The target is the bacterial toxin RelG.

Target sequence: MAWTIKYSDTALKELKKLDKGAAREILDYLDKKIAVLDDPTTAGKGLSGKLATLWRYRVRDMRVICHIDKGEVTVLVLRVAHRSKVYDDEKQIADKAAEDVATFQKERQEENEKAEQEAGQQKTDQT

Starting nanobody binder, numbered sequentially rather than by an antibody scheme: QVQLQESGGGLVQAGGSLRLSCAASGHTPSLKIIGWFRQAPGKEREFVGAILLSSGRTSYADSVKDRFTISRDNAKNTVYLEMNNLKPEDTAVYYCAASLDRKARVSDEGEYFYWGQGTQVTVSS

Computed backbone of the complex, before any changes:
Amino acid sequence: MAWTIKYSDTALKELKKLDKGAAREILDYLDKKIAVLDDPTTAGKGLSGKLATLWRYRVRDMRVICHIDKGEVTVLVLRVAHRSKVYDDEKQIADKAAEDVATFQKERQEENEKAEQEAGQQKTDQT
Amino acid sequence: QVQLQESGGGLVQAGGSLRLSCAASGHTPSLKIIGWFRQAPGKEREFVGAILLSSGRTSYADSVKDRFTISRDNAKNTVYLEMNNLKPEDTAVYYCAASLDRKARVSDEGEYFYWGQGTQVTVSS
């Protein structure tokens, strides 16, 4: 049983700005190590303060900030940044994380609706 | 550790056909788009075509439109590039690449996070 790794628009933009090798290390770490855990919170560390609902992983000198949705068996990557920059403004980071989580939930709803349409279409085609 | 592996390249005469495969392994549910690119000797790598994995919708560069077809086999996690009516100008190393962003501009190489090693296609006259 493997966890789904998804990326917010913010995290995708940050990944695209990284050195290609650094981005690959982060992607491989999430795919190879985190996604295969029974519980992704057995690695990494919970954050505190304004970010207390979020989880953090370390990949070399980079930090990966996530929302872990156990109900959807999904790790949503919210931020990817160098350790010296990742916490510059906790309130702004928390506000953006909430926005990105809301966007993730909207996209999940759209994907579920599309899958239901495709299942209905395939059923119709078979009859 | 998503990995992409191209296969199916080789030598073919002009007017001939070839089918390339791009097999994806690892955490493939995060992949949204598979793109094909090619690079001829001494030239910049250029976009060939792409497929959106959720819908199967495709798009192509003008130079290959109507000759190349991209398709997918969900059961095998494999995308195909079927190349017909090949010309010497199609000679290149062909790469498949994967994007995590379903909204990506498919022709922009910067949108692709995973790349295969490439497979050589040579079209003789």

All structures and effects on binding here are a prediction model's presumably reasonable guesses, not measurements.

## Round 1

The binder first received S to R at position 30 in CDR1, plus L to I at 100, D to E at 101 and Y to S at 114 in CDR3. The set was predicted to be harmful, and no reliable pose emerged. Originally, binder L100 lay against target Y7 and L12, and binder Y114 touched target L27 and hydrogen-bonded to D31. Serine probably could not replace that long aromatic side chain, though no substitution was isolated.

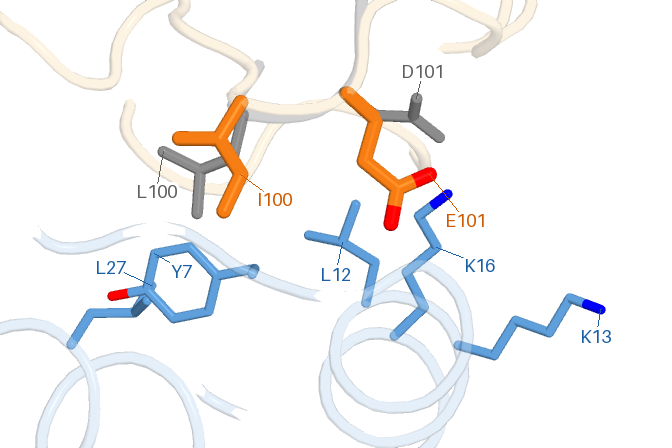
L to I at 100 and D to E at 101, overlaid on the earlier pose near target Y7, L12 and K16, with old side chains gray, new ones orange and the target blue. Here and below, any dashes link polar atoms that lie close in one sampled model; only those that persist from model to model count as bonds in the text.

## Round 2

Next came H to Q at position 27, K to Y at 32, D to L at 101 and E to D at 111. These were expected to hurt, and the binder's placement became uncertain. Binder H27 had rested on target D31 and A35, while binder D101 and E111 both formed salt bridges with target K16. Removing one acid and shortening the other may have weakened that pairing.

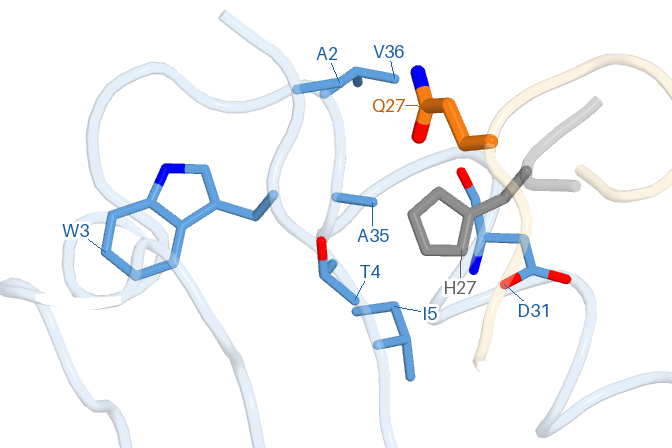
H to Q at 27, near target D31, A35 and V36.

## Round 3

S to M at position 30, S to N at 54, D to K at 101 and Y to I at 114 were computed to be unfavorable together. With no dependable pose, the reasons are conjecture. Lysine brought a positive charge toward target K16, and isoleucine could not keep the hydrogen bond to target D31. Binder S54, in CDR2, had no consistent contact to lose.

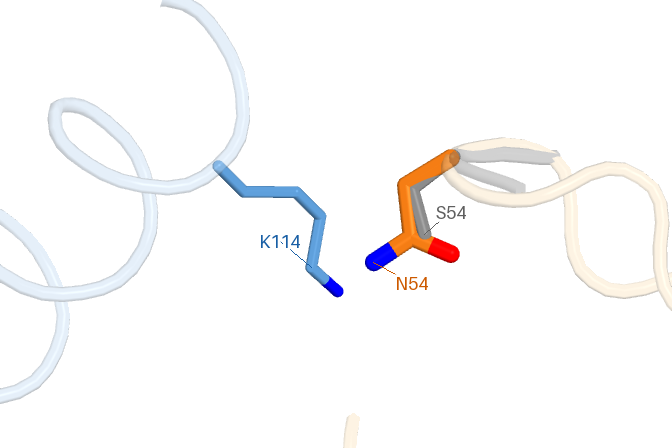
S to N at 54, overlaid on the earlier pose near target K114.

## Round 4

This round combined L to F at position 100, K to N at 103, F to L at 113 and Y to N at 114. It was predicted to destabilize the complex, leaving the pose unresolved. Binder F113 had covered target L15, K16 and L27, and binder K103 had paired with target D9. Losing two rings and a charge plausibly cost both packing and attraction.

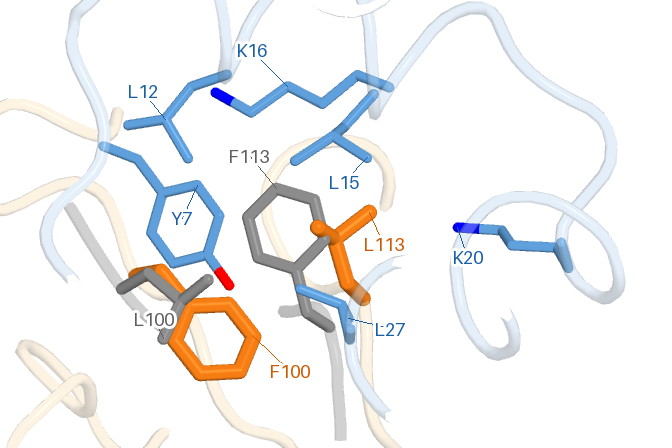
F to L at 113 and L to F at 100, near target Y7, L12, L15 and L27.

## Round 5

S to I at position 30, L to I at 100, D to F at 101 and G to A at 110 were expected to hurt. Again the binder found no convincing placement. Its S30 and G110 had only grazed target I5 and K16, respectively, so added bulk may have been awkward there, but the cause remained unclear.

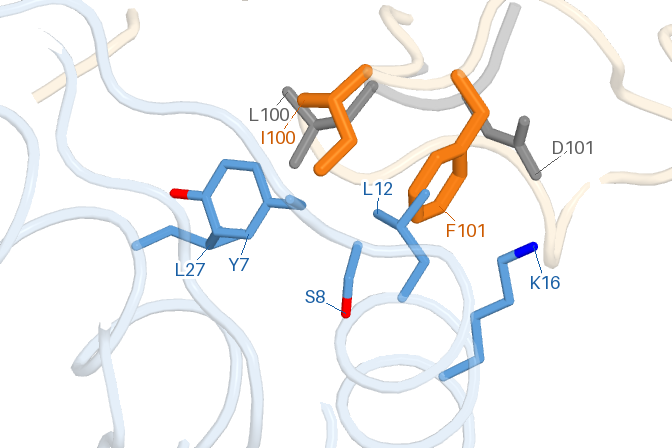
D to F at 101 and L to I at 100, overlaid on the earlier pose near target Y7, L12 and K16.

## Round 6

A single substitution, L to M at position 100, was predicted to be very helpful and became the reference. Methionine touched the same target residues as leucine, Y7 and L12. Farther away, binder S30 gained a backbone-to-backbone hydrogen bond with target I5 and packed against K6. The flexible, unbranched side chain may have fitted the hydrophobic patch more easily, letting CDR1 settle against the target's strand.

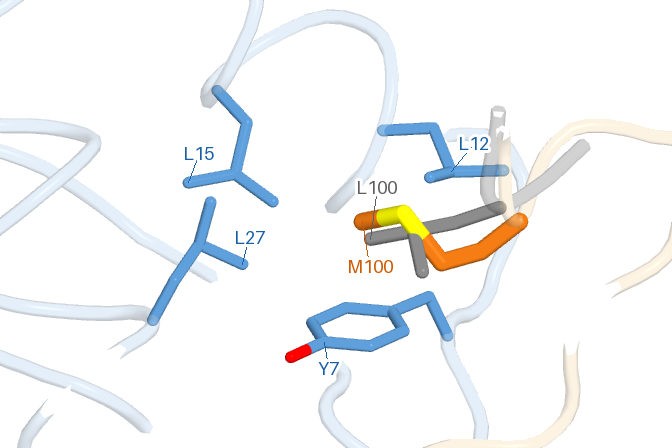
L to M at 100, near target Y7, L12, L15 and L27.

## Round 7

S to D at position 55, M to L at 100, A to G at 104 and E to N at 111 were computed to be strongly unfavorable. Leucine kept methionine's partners, but binder N111 offered target K16 a hydrogen bond in place of a salt bridge, and binder Y114 stopped packing against target D31. Binder G104 only brushed target K16, and binder D55 made no lasting contact. Given round 6, restoring leucine probably contributed.

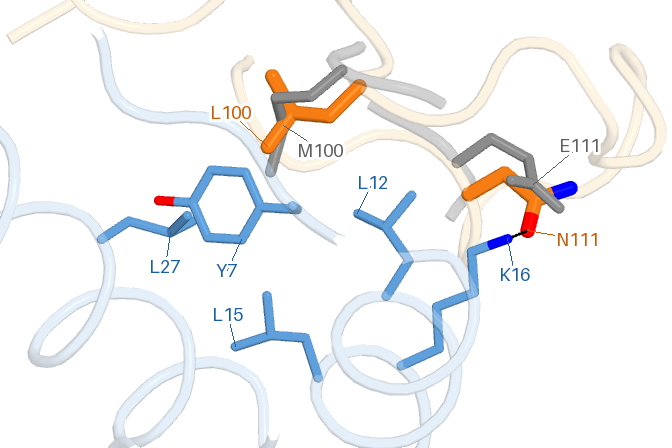
M to L at 100 and E to N at 111, near target Y7, L12 and K16.

## Round 8

On its own, D to G at position 101 was predicted to destabilize the complex severely, with no trustworthy pose. The aspartate had touched target L12 and bridged to K16, although it also sat near the like-charged target D9. In this particular binder, losing those contacts or loosening CDR3 may have outweighed any relief from repulsion.

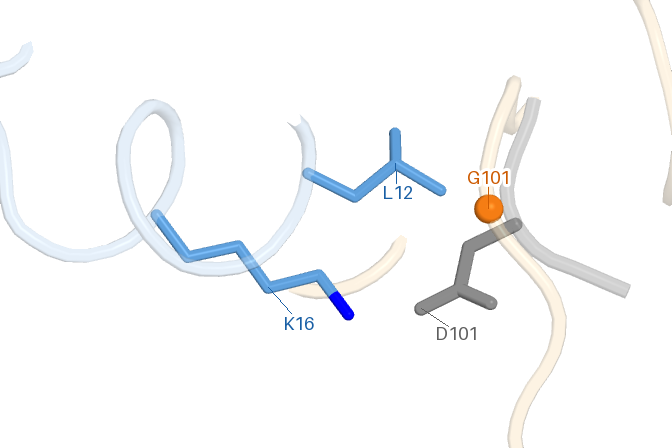
D to G at 101, overlaid on the earlier pose near target L12 and K16.

## Round 9

T to P at position 28 and K to E at 32 in CDR1 accompanied L to S at 52 and S to D at 55 in CDR2. The group was expected to help, and all four entered the reference. None touched the target consistently before or after, but binder H27 gained contact with target V36, and binder P29 with target I5. Proline may have stiffened CDR1, although the contacts do not single out a cause.

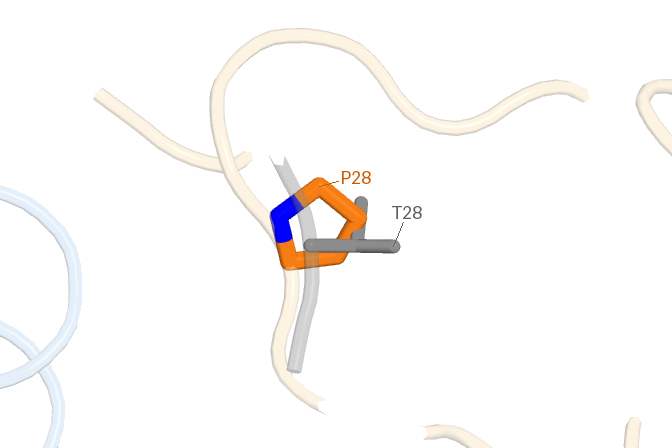
T to P at 28, with no target residue close enough to show.

## Round 10

S to G at position 30, D to Y at 101, R to K at 102 and F to E at 113 were predicted to be very harmful. No credible pose remained. Binder S30 had held the target's strand, and binder R102 had paired with target E107. Binder F113 had spanned target L12, L15, K16 and L27, a largely greasy surface that would presumably suit a charged glutamate poorly.

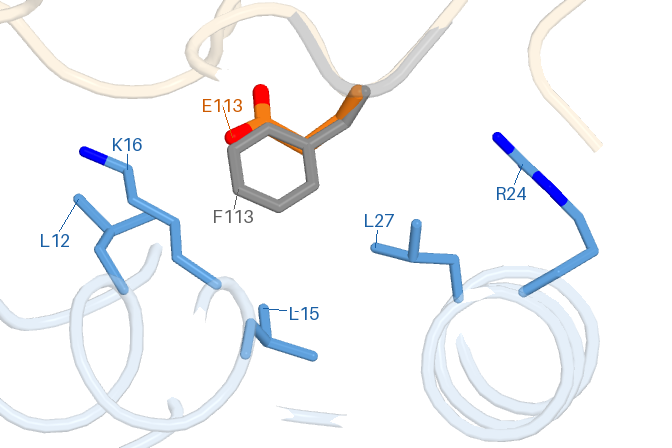
F to E at 113, overlaid on the earlier pose near target L12, L15, K16 and L27.

## Round 11

S to Y at position 54 with D to G at 101 was computed to be favorable, and both joined the reference. Binder Y54 now brushed target E111 and K114. Glycine gave up the bridge to target K16 but escaped the repulsion from D9. Binder E32 gained a salt bridge with target K6, while binder R102 lost its bridge to target E107. Two like-charge approaches also appeared: binder E32 to target E111, and binder R102 to target K6.

The same glycine was predicted to be very harmful in round 8, so its effect apparently depended on Y54, the round 9 substitutions, or both.

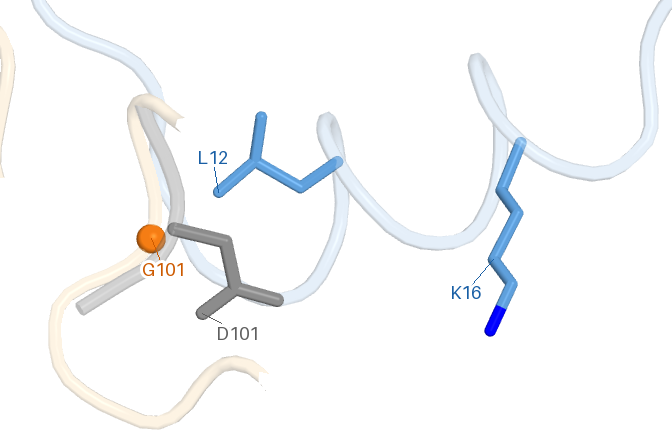
D to G at 101, near target L12 and K16.

## Round 12

S to G at position 30, now alone, was expected to hurt. Glycine merely skimmed target T4, I5 and K6, without serine's backbone hydrogen bond to I5. Binder P29 also lost contact with target I5, and binder V2 with target D31. Since glycine has the same backbone bonding groups, its extra flexibility may have been the problem.

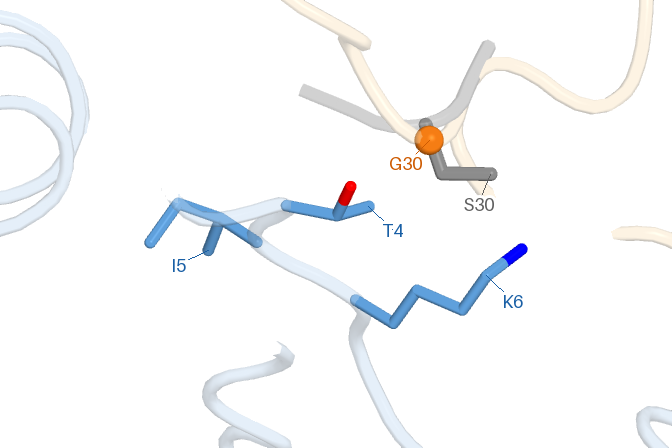
S to G at 30, near target T4, I5 and K6.

## Round 13

P to S at position 29, I to V at 33, M to L at 100 and E to N at 111 were predicted to destabilize the complex. Binder S29 traded proline's packing on target I5 for hydrogen bonds to T4 and K6, while binder V33, like isoleucine, made no regular contact. Binder S30 lost its backbone pairing, though its side chain bonded to target I5. As in round 7, leucine returned and position 111 lost its salt bridge to target K16. The new contacts apparently did not compensate.

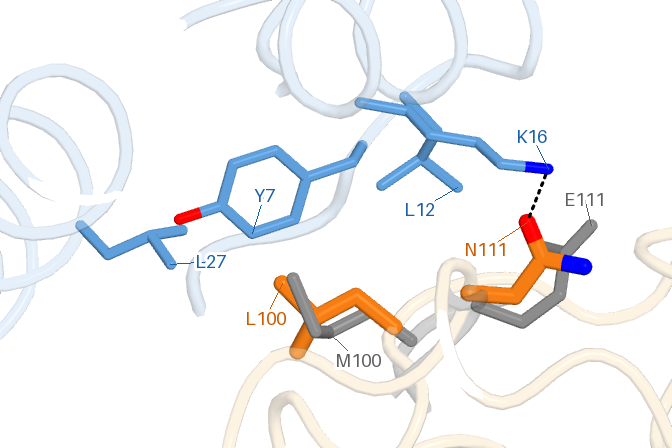
M to L at 100 and E to N at 111, near target Y7, L12, K16 and L27.

## Round 14

G to N at position 110 with F to I at 113 was computed to be highly unfavorable, and the pose became indeterminate. Binder F113 had lain across target L15, K16 and L27, with a backbone hydrogen bond to R24. Isoleucine may have lacked the ring's breadth, or asparagine may have crowded target K16.

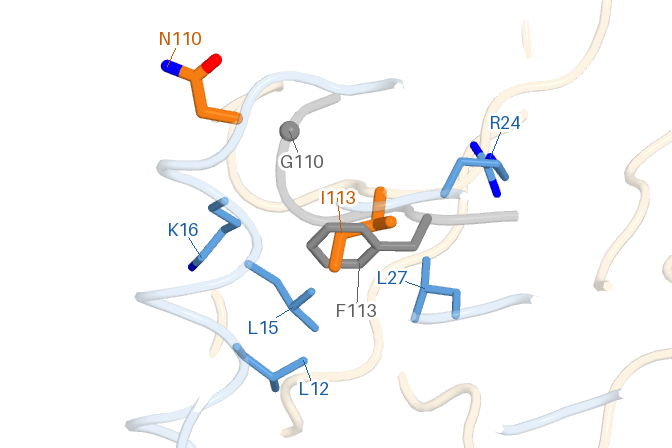
F to I at 113 and G to N at 110, near target L15, K16, R24 and L27.

## Round 15

R to N at position 102 was expected to hurt greatly. Arginine had formed a salt bridge with target E111, despite lying near target K6, whereas the short, neutral asparagine held no contact. Binder P29 and S30 also lost their hold on target I5. New contacts, including binder K103 pairing with target E107, seemingly could not replace arginine's anchoring.

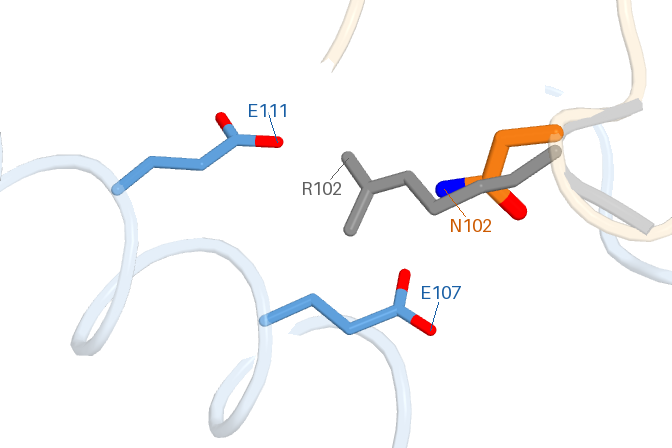
R to N at 102, near target E107 and E111.

## What RelG wants from a binder

The best design came from round 11 and was predicted to be far more favorable than the start, with a confidently modelled interface.

Final sequence: QVQLQESGGGLVQAGGSLRLSCAASGHPPSLEIIGWFRQAPGKEREFVGAISLYDGRTSYADSVKDRFTISRDNAKNTVYLEMNNLKPEDTAVYYCAASMGRKARVSDEGEYFYWGQGTQVTVSS

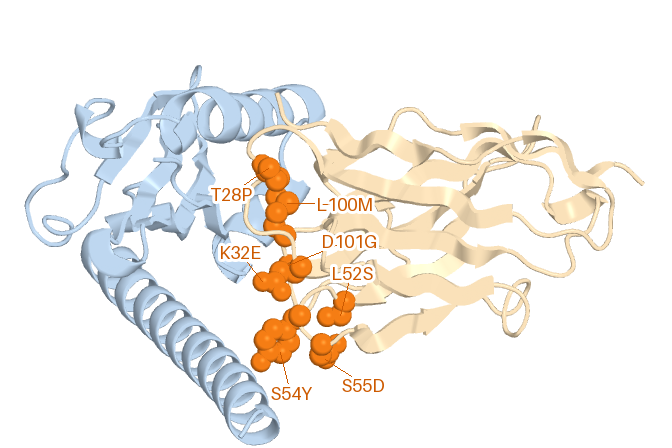
The final complex, with the target pale blue, the binder pale orange and side chains that differ from the start as orange spheres.

The predictions favor a hydrophobic center in CDR3: methionine rather than leucine at binder position 100, against target Y7 and L12, with F113 over target L15 and L27, and Y114 reaching target L27 and D31. In CDR1, they favor P29 and S30 against the target's strand at I5 and K6. Around these sit complementary charges: binder R102 with target E111, binder D108 and E111 with target K16, and binder E32 with target K6.

The predictions argue against glycine at binder position 30 and a short, neutral residue at 102. Replacing the rings at 113 and 114 or the glutamate at 111 also looked unfavorable, though these were only tested alongside other substitutions. Glycine at 101 was favored only with the revised CDR1 and CDR2, so it should be carried forward with them.